Designing a minibinder against a bacterial DUF2480 family protein

The target is a DUF2480 family protein from bacteria, or possibly one domain of it, and the binder is a 67-residue minibinder.

Target sequence: MNFTIIDINDMLDKGIFKEDAFIAQAEQIDWALYKDKKILIRGCLSSIIPPWAYMILTGKLAAIAQSIRFGNEHDHIIILRKKNS

Starting binder sequence: MSEREKRVVRLGVKRGIRILEKERKENGISEENYLQAKSFFNKLMVERVAKYPESLDALVEQIEKSQ

This is the structural model for those sequences.
């Protein structure tokens, strides 16, 4: 399994989800580096991180990634996959 | 699911779709990729509500506070 990893915990403020700060961090990322990559957004369901945090990341990646998955390296589900051709 | 749980799923899905639509306008996401992401997010919301039902009021507050 060969994924380019985005770990949502690396985008928290000392373990706390702050939406404005999260969005600001996402705006700072050079998303072009993820073009045509198989992306794993590493994370899990949590009472701390709202589910739409993953839509913020997915929205940034959806036009450029080859595929996007959510979970961990051993247990993940697909968010989207770019069609071949 | 209870009516409250169904309402929270609808609110969360609306929030996530709003985010995805904003990015679609800015980044040109294809309809197919958009529909896949939307389908995923529906399932994620249902699973979130089922897994942590004790935190639903907190989740609603996050939706409303971010508006």
């Amino acid at each position: 399994m060969n994924f380019t990893i985005i770990d949502i915990n690396d985008m928290l403020d000392k373990g706390i989800f702050k939406e404005d700060a999260f969005i600001a961090q996402a705006e700072q990322i050079d998303w072009a580096l993820y073009k045509d990559k198989k992306i794993l957004i590493r994370g899990c369901l949590s009472s701390i991180i709202p589910p739409w945090a993953y839509m913020i990341l997915t929205g940034k990646l959806a036009a450029i990634a080859q595929s996007i998955r959510f979970g961990n390296e051993h247990d993940h589900i697909i968010i989207l996959r770019k069609k071949n051709s | 699911m209870s009516e409250r749980e169904k309402r929270v799923v609808r609110l969360g899905v609306k929030r996530g779709i709003r985010i995805l639509e904003k990015e679609r306008k800015e980044n040109g996401i294809s309809e197919e990729n958009y529909l896949q992401a939307k389908s995923f997010f529906n399932k994620l919301m249902v699973e979130r509500v089922a897994k942590y039902p004790e935190s639903l009021d907190a989740l609603v507050e996050q939706i409303e506070k971010s508006q």

All structures and binding effects described here come from a structure prediction model, not from laboratory measurement.

Step 1 puts arginine in place of Glu26 and aspartate in place of Glu32 on the binder. Glu26, in helix 1, has no steady contact with the target; Glu32, in helix 2, packs against the target's Lys83 and forms a salt bridge with it. Predicted call for the pair: better. Arg26 now forms a salt bridge with the target's Glu27, although the target's Lys60, of like charge, is also close. Asp32 keeps both contacts with Lys83. The new charge pairing at 26 is a plausible reason. Both changes carry into the parent.

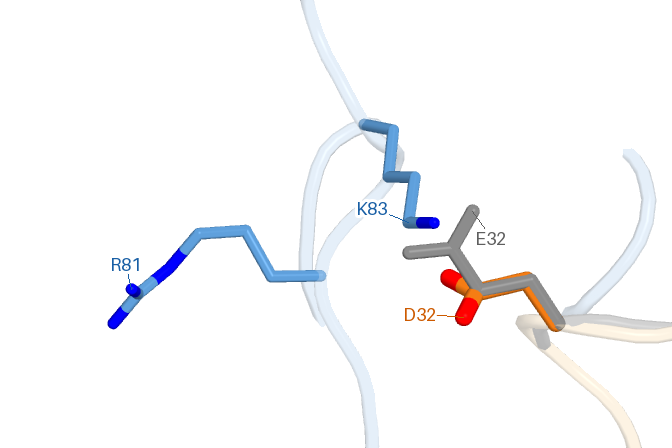
Aspartate in place of the binder's Glu32, near the target's Arg81 and Lys83; the old side chain is gray, the new one orange and the target's residues blue. Only one of the repeated predictions is pictured each time, with dashes for its possible hydrogen bonds; the description keeps to bonds found in a majority of the models.

Step 2 tries glutamate in place of Arg15 and lysine in place of Arg48. In helix 1, Arg15 forms a salt bridge with the target's Glu19 and packs on its Trp52. In helix 2, Arg48 hydrogen-bonds to the backbone of the target's Ser46 and packs on Pro51. If both changes are made, the binder is predicted to bind the target worse, so the parent stays. Glu15 still packs on Trp52 but now sits near Glu19 with the same charge, and that repulsion probably hurts. Lys48 still reaches the target's backbone, at Ser46 and Ile49.

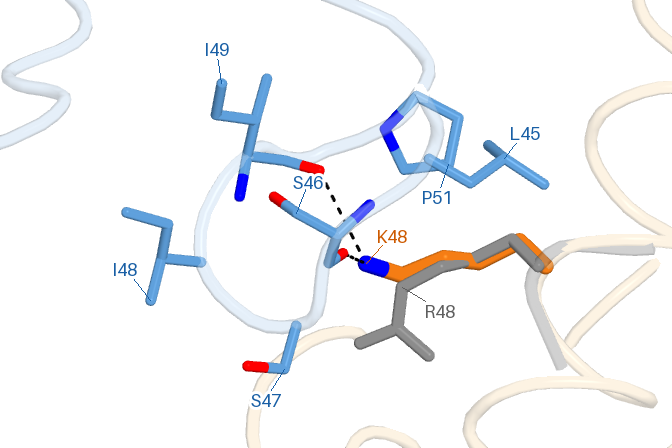
Lysine in place of the binder's Arg48, beside the target's Leu45, Ser46, Ser47, Ile48, Ile49 and Pro51.

Step 3 places histidine at Phe41 and glutamate at Asp57. Phe41, in helix 2, packs on the target's Pro51, Trp52 and Met55, while Asp57, in helix 3, has no steady contact. Relative to the parent, predicted binding improves, and both changes are kept. His41 holds the same three packing contacts and adds a hydrogen bond to the backbone of Trp52, which likely helps because it brings polarity without giving up the packing. Glu57 still touches nothing steadily.

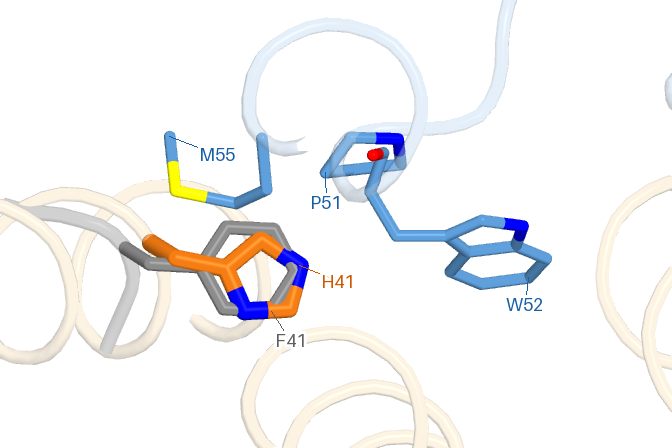
Histidine in place of the binder's Phe41, against the target's Pro51, Trp52 and Met55.

Step 4 sets leucine in place of Gln36 and tyrosine in place of Gln62. Gln36, in helix 2, packs on the target's Leu80 and hydrogen-bonds to the backbone of Arg81. Gln62, in helix 3, hydrogen-bonds to the backbone of Ile48 and packs on Pro50 and Trp52. The model expects the pair to disfavor complex formation, and neither change is kept. Leu36 packs on Ile78, Ile79 and Leu80 but cannot replace the bond to Arg81, a likely cost. Tyr62 turns to Phe17, packing on it and bonding to its backbone, and keeps Trp52 but loses Pro50.

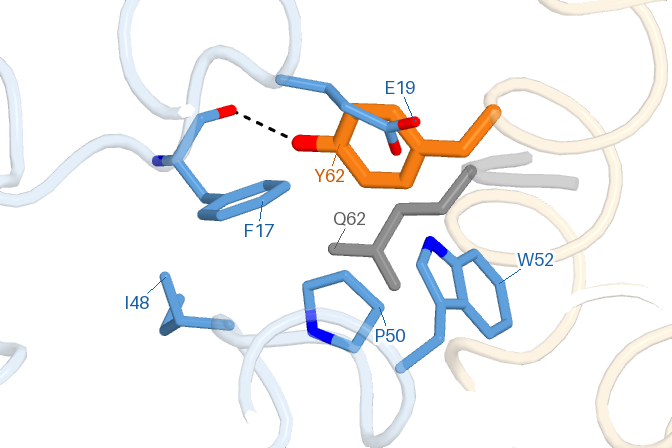
Tyrosine in place of the binder's Gln62, near the target's Phe17, Glu19, Ile48, Pro50 and Trp52.

Step 5 makes four changes: lysine for Arg15, leucine for Asn33, histidine for Arg48 and methionine for Gln62. Arg15 and Gln62 have the contacts already described. Asn33, in helix 2, hydrogen-bonds to the backbone of the target's Ala62 and packs on Leu80; Arg48 now packs on Leu45 and Pro51 and bonds to the backbones of Ser47 and Ile49. Predicted call for the set: better, and all four enter the parent. Lys15 keeps the salt bridge with Glu19 and the packing on Trp52. Leu33 packs on Leu80 and Lys82, His48 bonds to the backbone of Ser46 and packs on Ser47 and Pro51, and Met62 packs on Phe17, Pro50 and Trp52. Greater apolar contact at 33 and 62 may contribute, but nothing here separates the four.

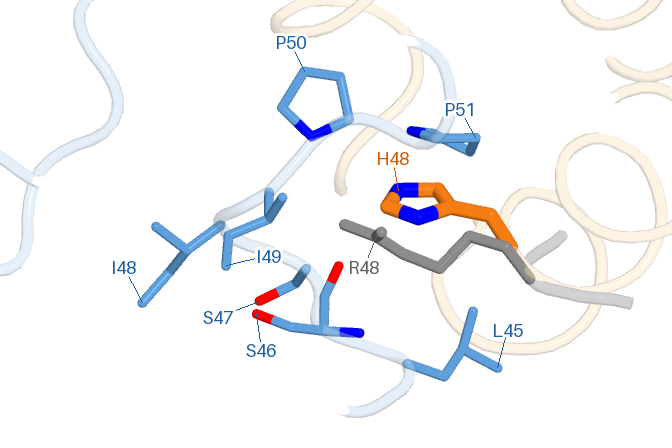
Histidine in place of the binder's Arg48, among the target's Leu45, Ser46, Ser47, Ile48, Ile49, Pro50 and Pro51.

Step 6 puts leucine in place of both Lys15 and Phe40. Lys15 pairs with the target's Glu19 and packs on Trp52; Phe40, in helix 2, packs on Met55, Phe70, Ile77 and Ile79. If both changes are made, the binder is predicted to bind the target far worse, and the parent stands. Leu15 keeps Trp52 but not the salt bridge. Leu40 keeps only the two isoleucines, probably because it is smaller than phenylalanine and fills less of the apolar surface.

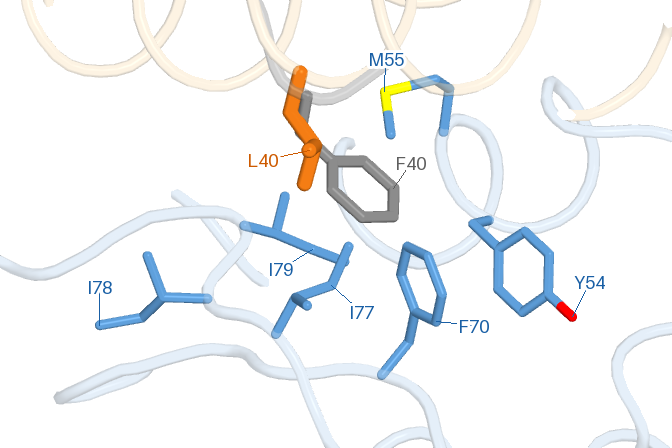
Leucine in place of the binder's Phe40, with the target's Tyr54, Met55, Phe70, Ile77, Ile78 and Ile79.

Step 7 tests asparagine in place of Gln36 and isoleucine in place of Leu59. Gln36 packs on the target's Leu80 and bonds to the backbone of Arg81; Leu59, in helix 3, packs on Pro50 and Trp52. Relative to the parent, predicted binding deteriorates, and the pair is dropped. Asn36 still packs on Leu80 but loses the bond to Arg81, perhaps because its side chain is shorter. Ile59 keeps both of its contacts, so they do not show whether it matters.

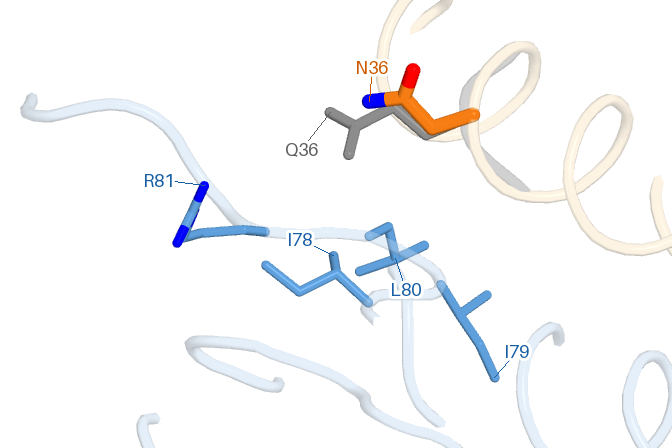
Asparagine in place of the binder's Gln36, near the target's Ile78, Ile79, Leu80 and Arg81.

Step 8 brings in valine for Gly16 and phenylalanine for Ala37. Gly16, in helix 1, lightly touches the target's Trp52 and Met55; Ala37, in helix 2, has only light contact with Met55, Thr58, Ile79 and Leu80. The model expects the pair to disfavor complex formation strongly, and the parent is unchanged. Val16 packs on Trp52 and Met55, and Phe37 on Thr58, Ala62, Ile79 and Leu80. Yet the binder's Ile19 and Leu20 both lose Met55, and Leu33 loses Lys82, which suggests that the added bulk pushes neighbors out of place.

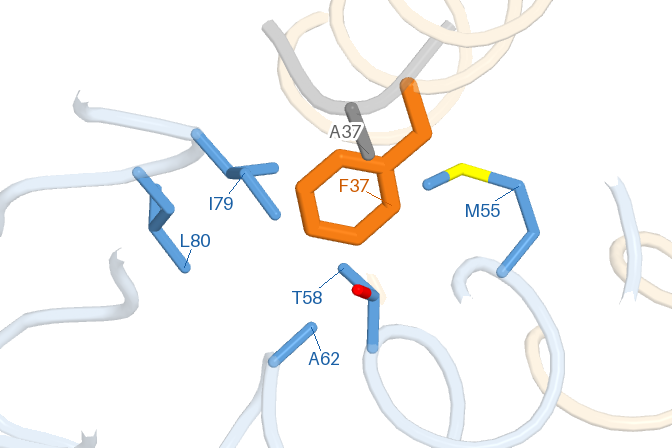
Phenylalanine in place of the binder's Ala37, facing the target's Met55, Thr58, Ala62, Ile79 and Leu80.

Step 9 places valine at both Ala37 and Lys51. Ala37 makes the light contacts just described, and Lys51, late in helix 2, packs on the target's Leu45. Predicted call for the pair: worse, so neither is kept. Val37 packs on Met55, Thr58 and Leu80, but the binder's Phe40 loses Met55; even this modest bulk may crowd its neighbor. Val51 has no steady contact, so it may also contribute.

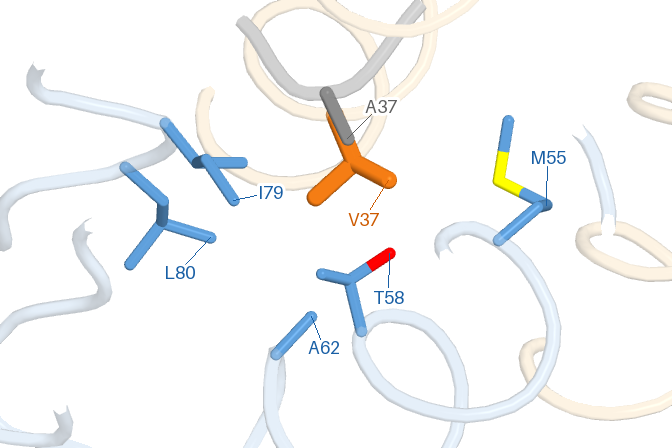
Valine in place of the binder's Ala37, facing the target's Met55, Thr58, Ala62, Ile79 and Leu80.

Step 10 puts tyrosine in place of Glu23 and Glu47. Glu23, in helix 1, packs on the target's Gly59 and Lys60 and forms a salt bridge with Lys60, though Glu27, of like charge, is close. Glu47, in helix 2, only grazes Leu45. If both changes are made, the binder is predicted to bind the target about equally well, and the parent is retained. Tyr23 keeps the packing without the salt bridge, and Tyr47 packs on Leu45. Elsewhere, Phe40 loses Phe70 and His48 loses its bond to Ser46, so gains and losses may roughly cancel.

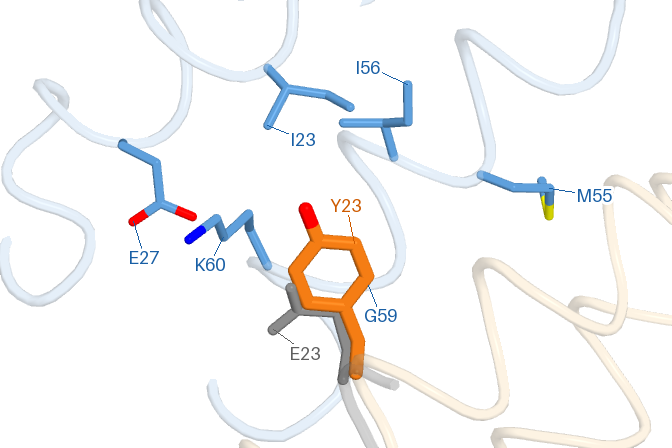
Tyrosine in place of the binder's Glu23, with the target's Ile23, Glu27, Met55, Ile56, Gly59 and Lys60.

Step 11 combines isoleucine for Lys15, alanine for Ile19, methionine for Asn27 and histidine for Met62. Lys15 and Met62 have the contacts given above. Ile19, in helix 1, packs on the target's Trp52, Met55 and Ile56, while Asn27 only brushes Gly59 and Ala63. Relative to the parent, predicted binding deteriorates, and none of the four is kept. Ile15 loses the salt bridge with Glu19, Ala19 loses Trp52, Met27 packs on Ala63, and His62 keeps all three of its partners. The lost charge pairing at 15 may be part of the cost, but the changes are not separated.

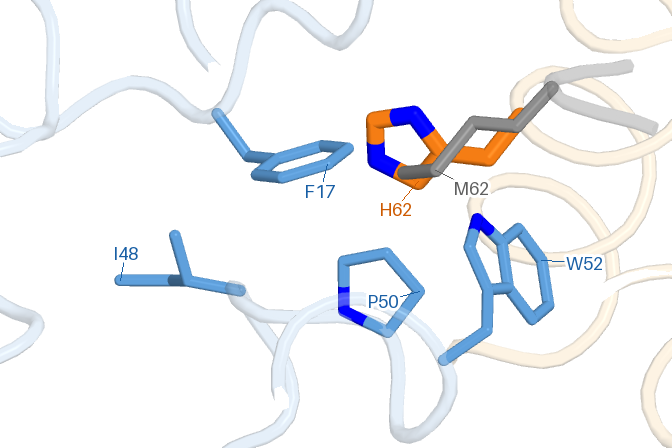
Histidine in place of the binder's Met62, near the target's Phe17, Ile48, Pro50 and Trp52.

Step 12 puts aspartate in place of Ala37 and leucine in place of Phe40. Ala37 lies lightly against Met55, Thr58, Ile79 and Leu80 of the target, and Phe40 packs on Met55, Phe70, Ile77 and Ile79. The model expects the pair to disfavor complex formation strongly, and the parent stays. It gives no reliable bound arrangement, so there are no new contacts to read. A charge at 37, against a largely apolar surface, is a plausible cause, with the smaller Leu40 a possible second.

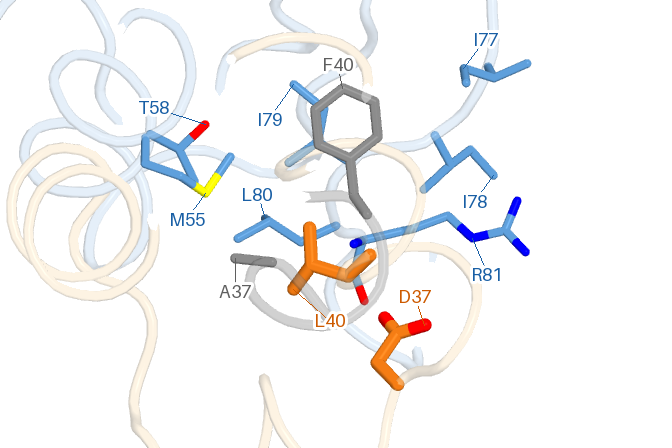
Aspartate in place of Ala37 and leucine in place of Phe40 on the binder, laid onto the earlier design's pose, with the target's Met55, Thr58, Ile77, Ile78, Ile79, Leu80 and Arg81.

Step 13 tries glutamate in place of Leu33 and phenylalanine in place of His41. Leu33 packs on the target's Leu80 and Lys82; His41 packs on Pro51, Trp52 and Met55 and bonds to the backbone of Trp52. Predicted call for the pair: worse, and the parent is kept. Glu33 holds its packing and gains a salt bridge with Lys82. Phe41 keeps its packing but cannot make the hydrogen bond, which is the likelier loss.

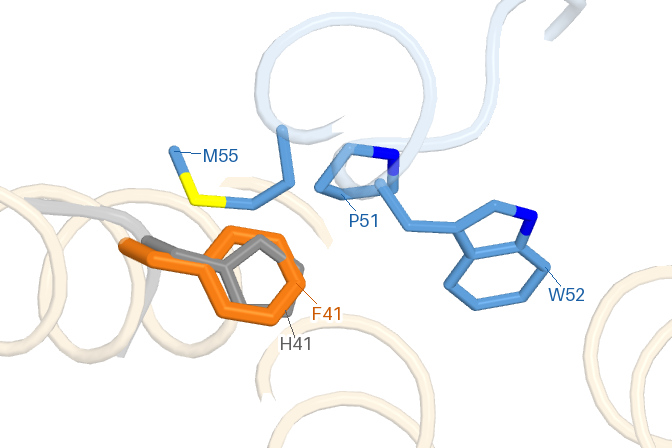
Phenylalanine in place of the binder's His41, against the target's Pro51, Trp52 and Met55.

Step 14 sets tyrosine in place of Phe40 and leucine in place of Tyr52. Phe40 has the four apolar partners named earlier; Tyr52, in the loop after helix 2, packs on the target's Leu45, Ser46 and Ser47 and hydrogen-bonds to the backbone of Leu45. If both changes are made, the binder is predicted to bind the target worse, so both are dropped. Tyr40 keeps all four partners. Leu52 keeps its packing but loses the hydrogen bond, a plausible cost, and the binder's His48 loses its contacts with Ser46 and Ser47.

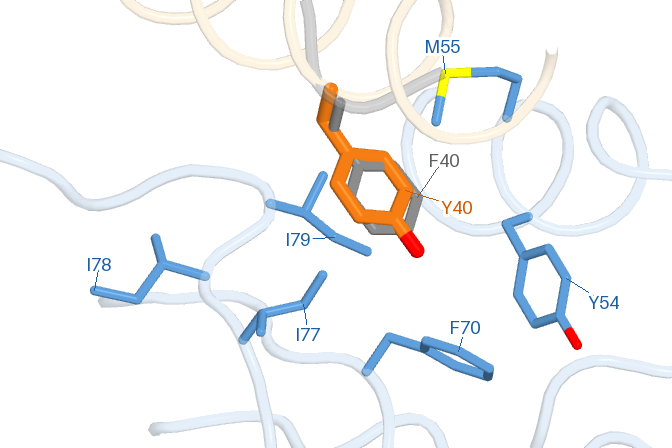
Tyrosine in place of the binder's Phe40, with the target's Tyr54, Met55, Phe70, Ile77, Ile78 and Ile79.

Step 15 makes four changes: leucine for Glu23, phenylalanine for Leu33, tyrosine for Phe40 and tryptophan for Leu59. The old residues touch, in turn, Gly59 and Lys60; Leu80 and Lys82; the Met55, Phe70, Ile77 and Ile79 group; and Pro50 and Trp52. Relative to the parent, predicted binding deteriorates greatly, and nothing is carried forward. Leu23 keeps only Gly59, Phe33 packs on Ile79 and Leu80, and Tyr40 loses Met55. Trp59 packs on Pro50 and Pro51 and bonds to the backbone of Ser47, but leaves Trp52. The binder's Gln36 loses both its contacts, perhaps because the larger side chains shift the helices.

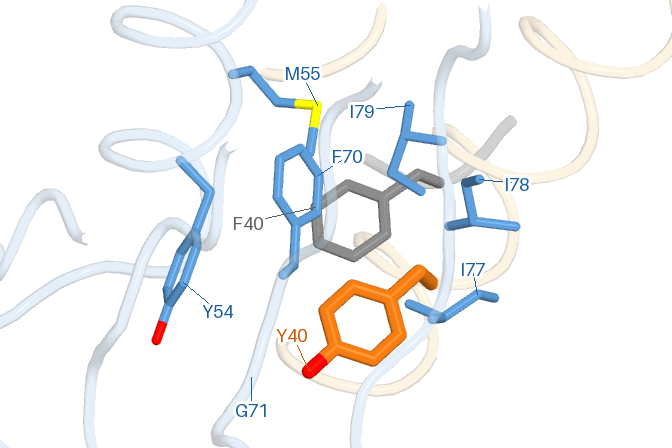
Tyrosine in place of the binder's Phe40, with the target's Tyr54, Met55, Phe70, Gly71, Ile77, Ile78 and Ile79.

Step 16 introduces aspartate for Leu20, leucine for Met45, histidine for Tyr52 and proline for Ser55. Leu20, in helix 1, packs on the target's Met55; Met45, in helix 2, on Pro51 and Trp52. Tyr52 has the loop contacts described above, and Ser55, in helix 3, only skims Ser47. The model expects the set to disfavor complex formation strongly, and the parent remains. Again no dependable bound arrangement emerges. A charge at 20, where leucine met Met55, is one likely cause, but the four are not separated.

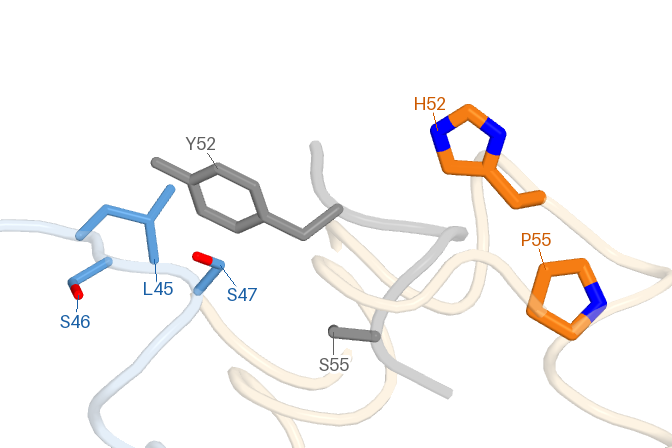
Histidine in place of Tyr52 and proline in place of Ser55 on the binder, laid onto the earlier design's pose, near the target's Leu45, Ser46 and Ser47.

Step 17 puts lysine in place of Gln36 and phenylalanine in place of Leu59. Gln36 packs on the target's Leu80 and bonds to the backbone of Arg81; Leu59 packs on Pro50 and Trp52. Predicted call for the pair: far worse, and the parent stays. Lys36 keeps Leu80 but loses the bond to Arg81, while Phe59 adds Pro51 to its partners. The binder's Leu33, His48 and Lys51 each lose a contact, so the larger ring at 59 may disturb the fit.

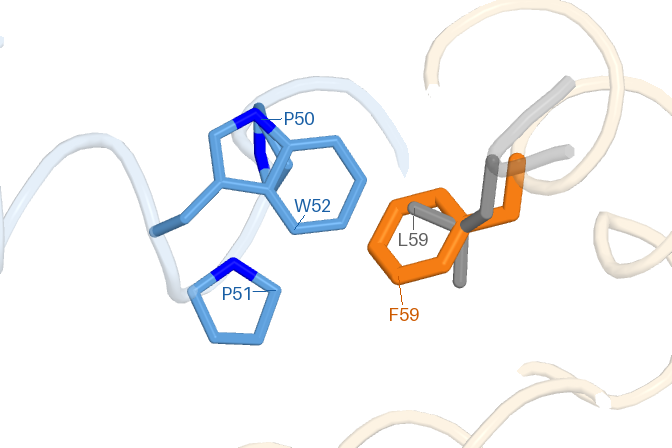
Phenylalanine in place of the binder's Leu59, against the target's Pro50, Pro51 and Trp52.

Step 18 pairs isoleucine for Lys15 with valine for Ala37. Lys15 forms the salt bridge with the target's Glu19 and packs on Trp52; Ala37 makes only light contacts. If both changes are made, the binder is predicted to bind the target worse, and neither is kept. Ile15 holds Trp52 without the salt bridge. Val37 packs on Met55 and Leu80 while Phe40 again loses Met55, consistent with crowding at 37.

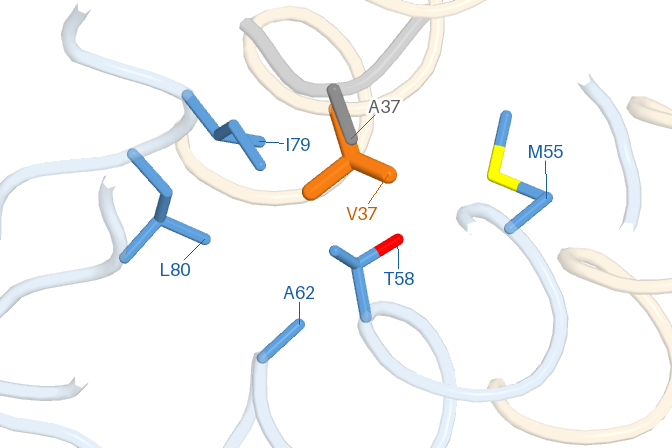
Valine in place of the binder's Ala37, near the target's Met55, Thr58, Ala62, Ile79 and Leu80.

Step 19 places glutamate at Leu33 and methionine at His41. Leu33 packs on the target's Leu80 and Lys82, and His41 combines packing on Pro51, Trp52 and Met55 with its bond to the backbone of Trp52. Relative to the parent, predicted binding deteriorates, and the parent is unchanged. Glu33 packs on Leu80 and forms a salt bridge with Lys82. Met41 keeps the three packing contacts but not the hydrogen bond, probably a real part of the loss, though the change at 33 came with it.

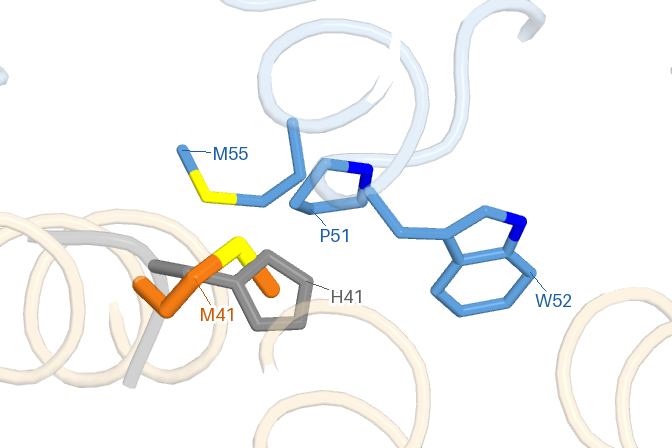
Methionine in place of the binder's His41, against the target's Pro51, Trp52 and Met55.

The overall best is the parent formed at step 5, predicted to bind far better than the starting design. It carries Lys15, Arg26, Asp32, Leu33, His41, His48, Glu57 and Met62.

Final binder sequence: MSEREKRVVRLGVKKGIRILEKERKRNGISEDLYLQAKSFHNKLMVEHVAKYPESLEALVEMIEKSQ

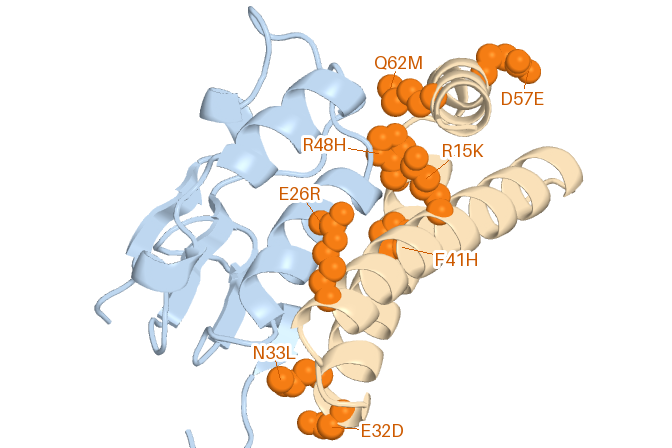
The whole final complex, with the target pale blue, the binder pale orange, and the side chains that differ from the start shown as orange spheres.

What this target wants, as far as the predictions show, is a binder whose helix 2 lies against its apolar surface, with polar side chains reaching backbone at chosen points. Position 40 favors phenylalanine against Met55, Phe70, Ile77 and Ile79; leucine and tyrosine appear only in weaker sets. Position 41 favors histidine, which packs around Trp52 and also bonds to its backbone. Position 36 favors glutamine for its reach to the backbone of Arg81; leucine, asparagine and lysine all lose that bond, each in a pair that ranks lower. Position 37 favors alanine, since valine, phenylalanine and aspartate all come with losses.

Around these, position 15 favors a positive charge facing Glu19, and Arg26 pairs with Glu27. Leucine suits position 33 and methionine position 62, though they arrived together with other changes. Position 59 favors leucine, with less certainty, and Tyr52 appears worth keeping for its bond to the backbone of Leu45. Position 23 looks more tolerant: tyrosine there, alongside tyrosine at 47, made little difference. The predictions advise against negative charge near Glu19, charge at 20 or 37 against the apolar surface, and extra bulk where the helices already fit closely. Because most changes were tried in company, the advice on single positions remains provisional.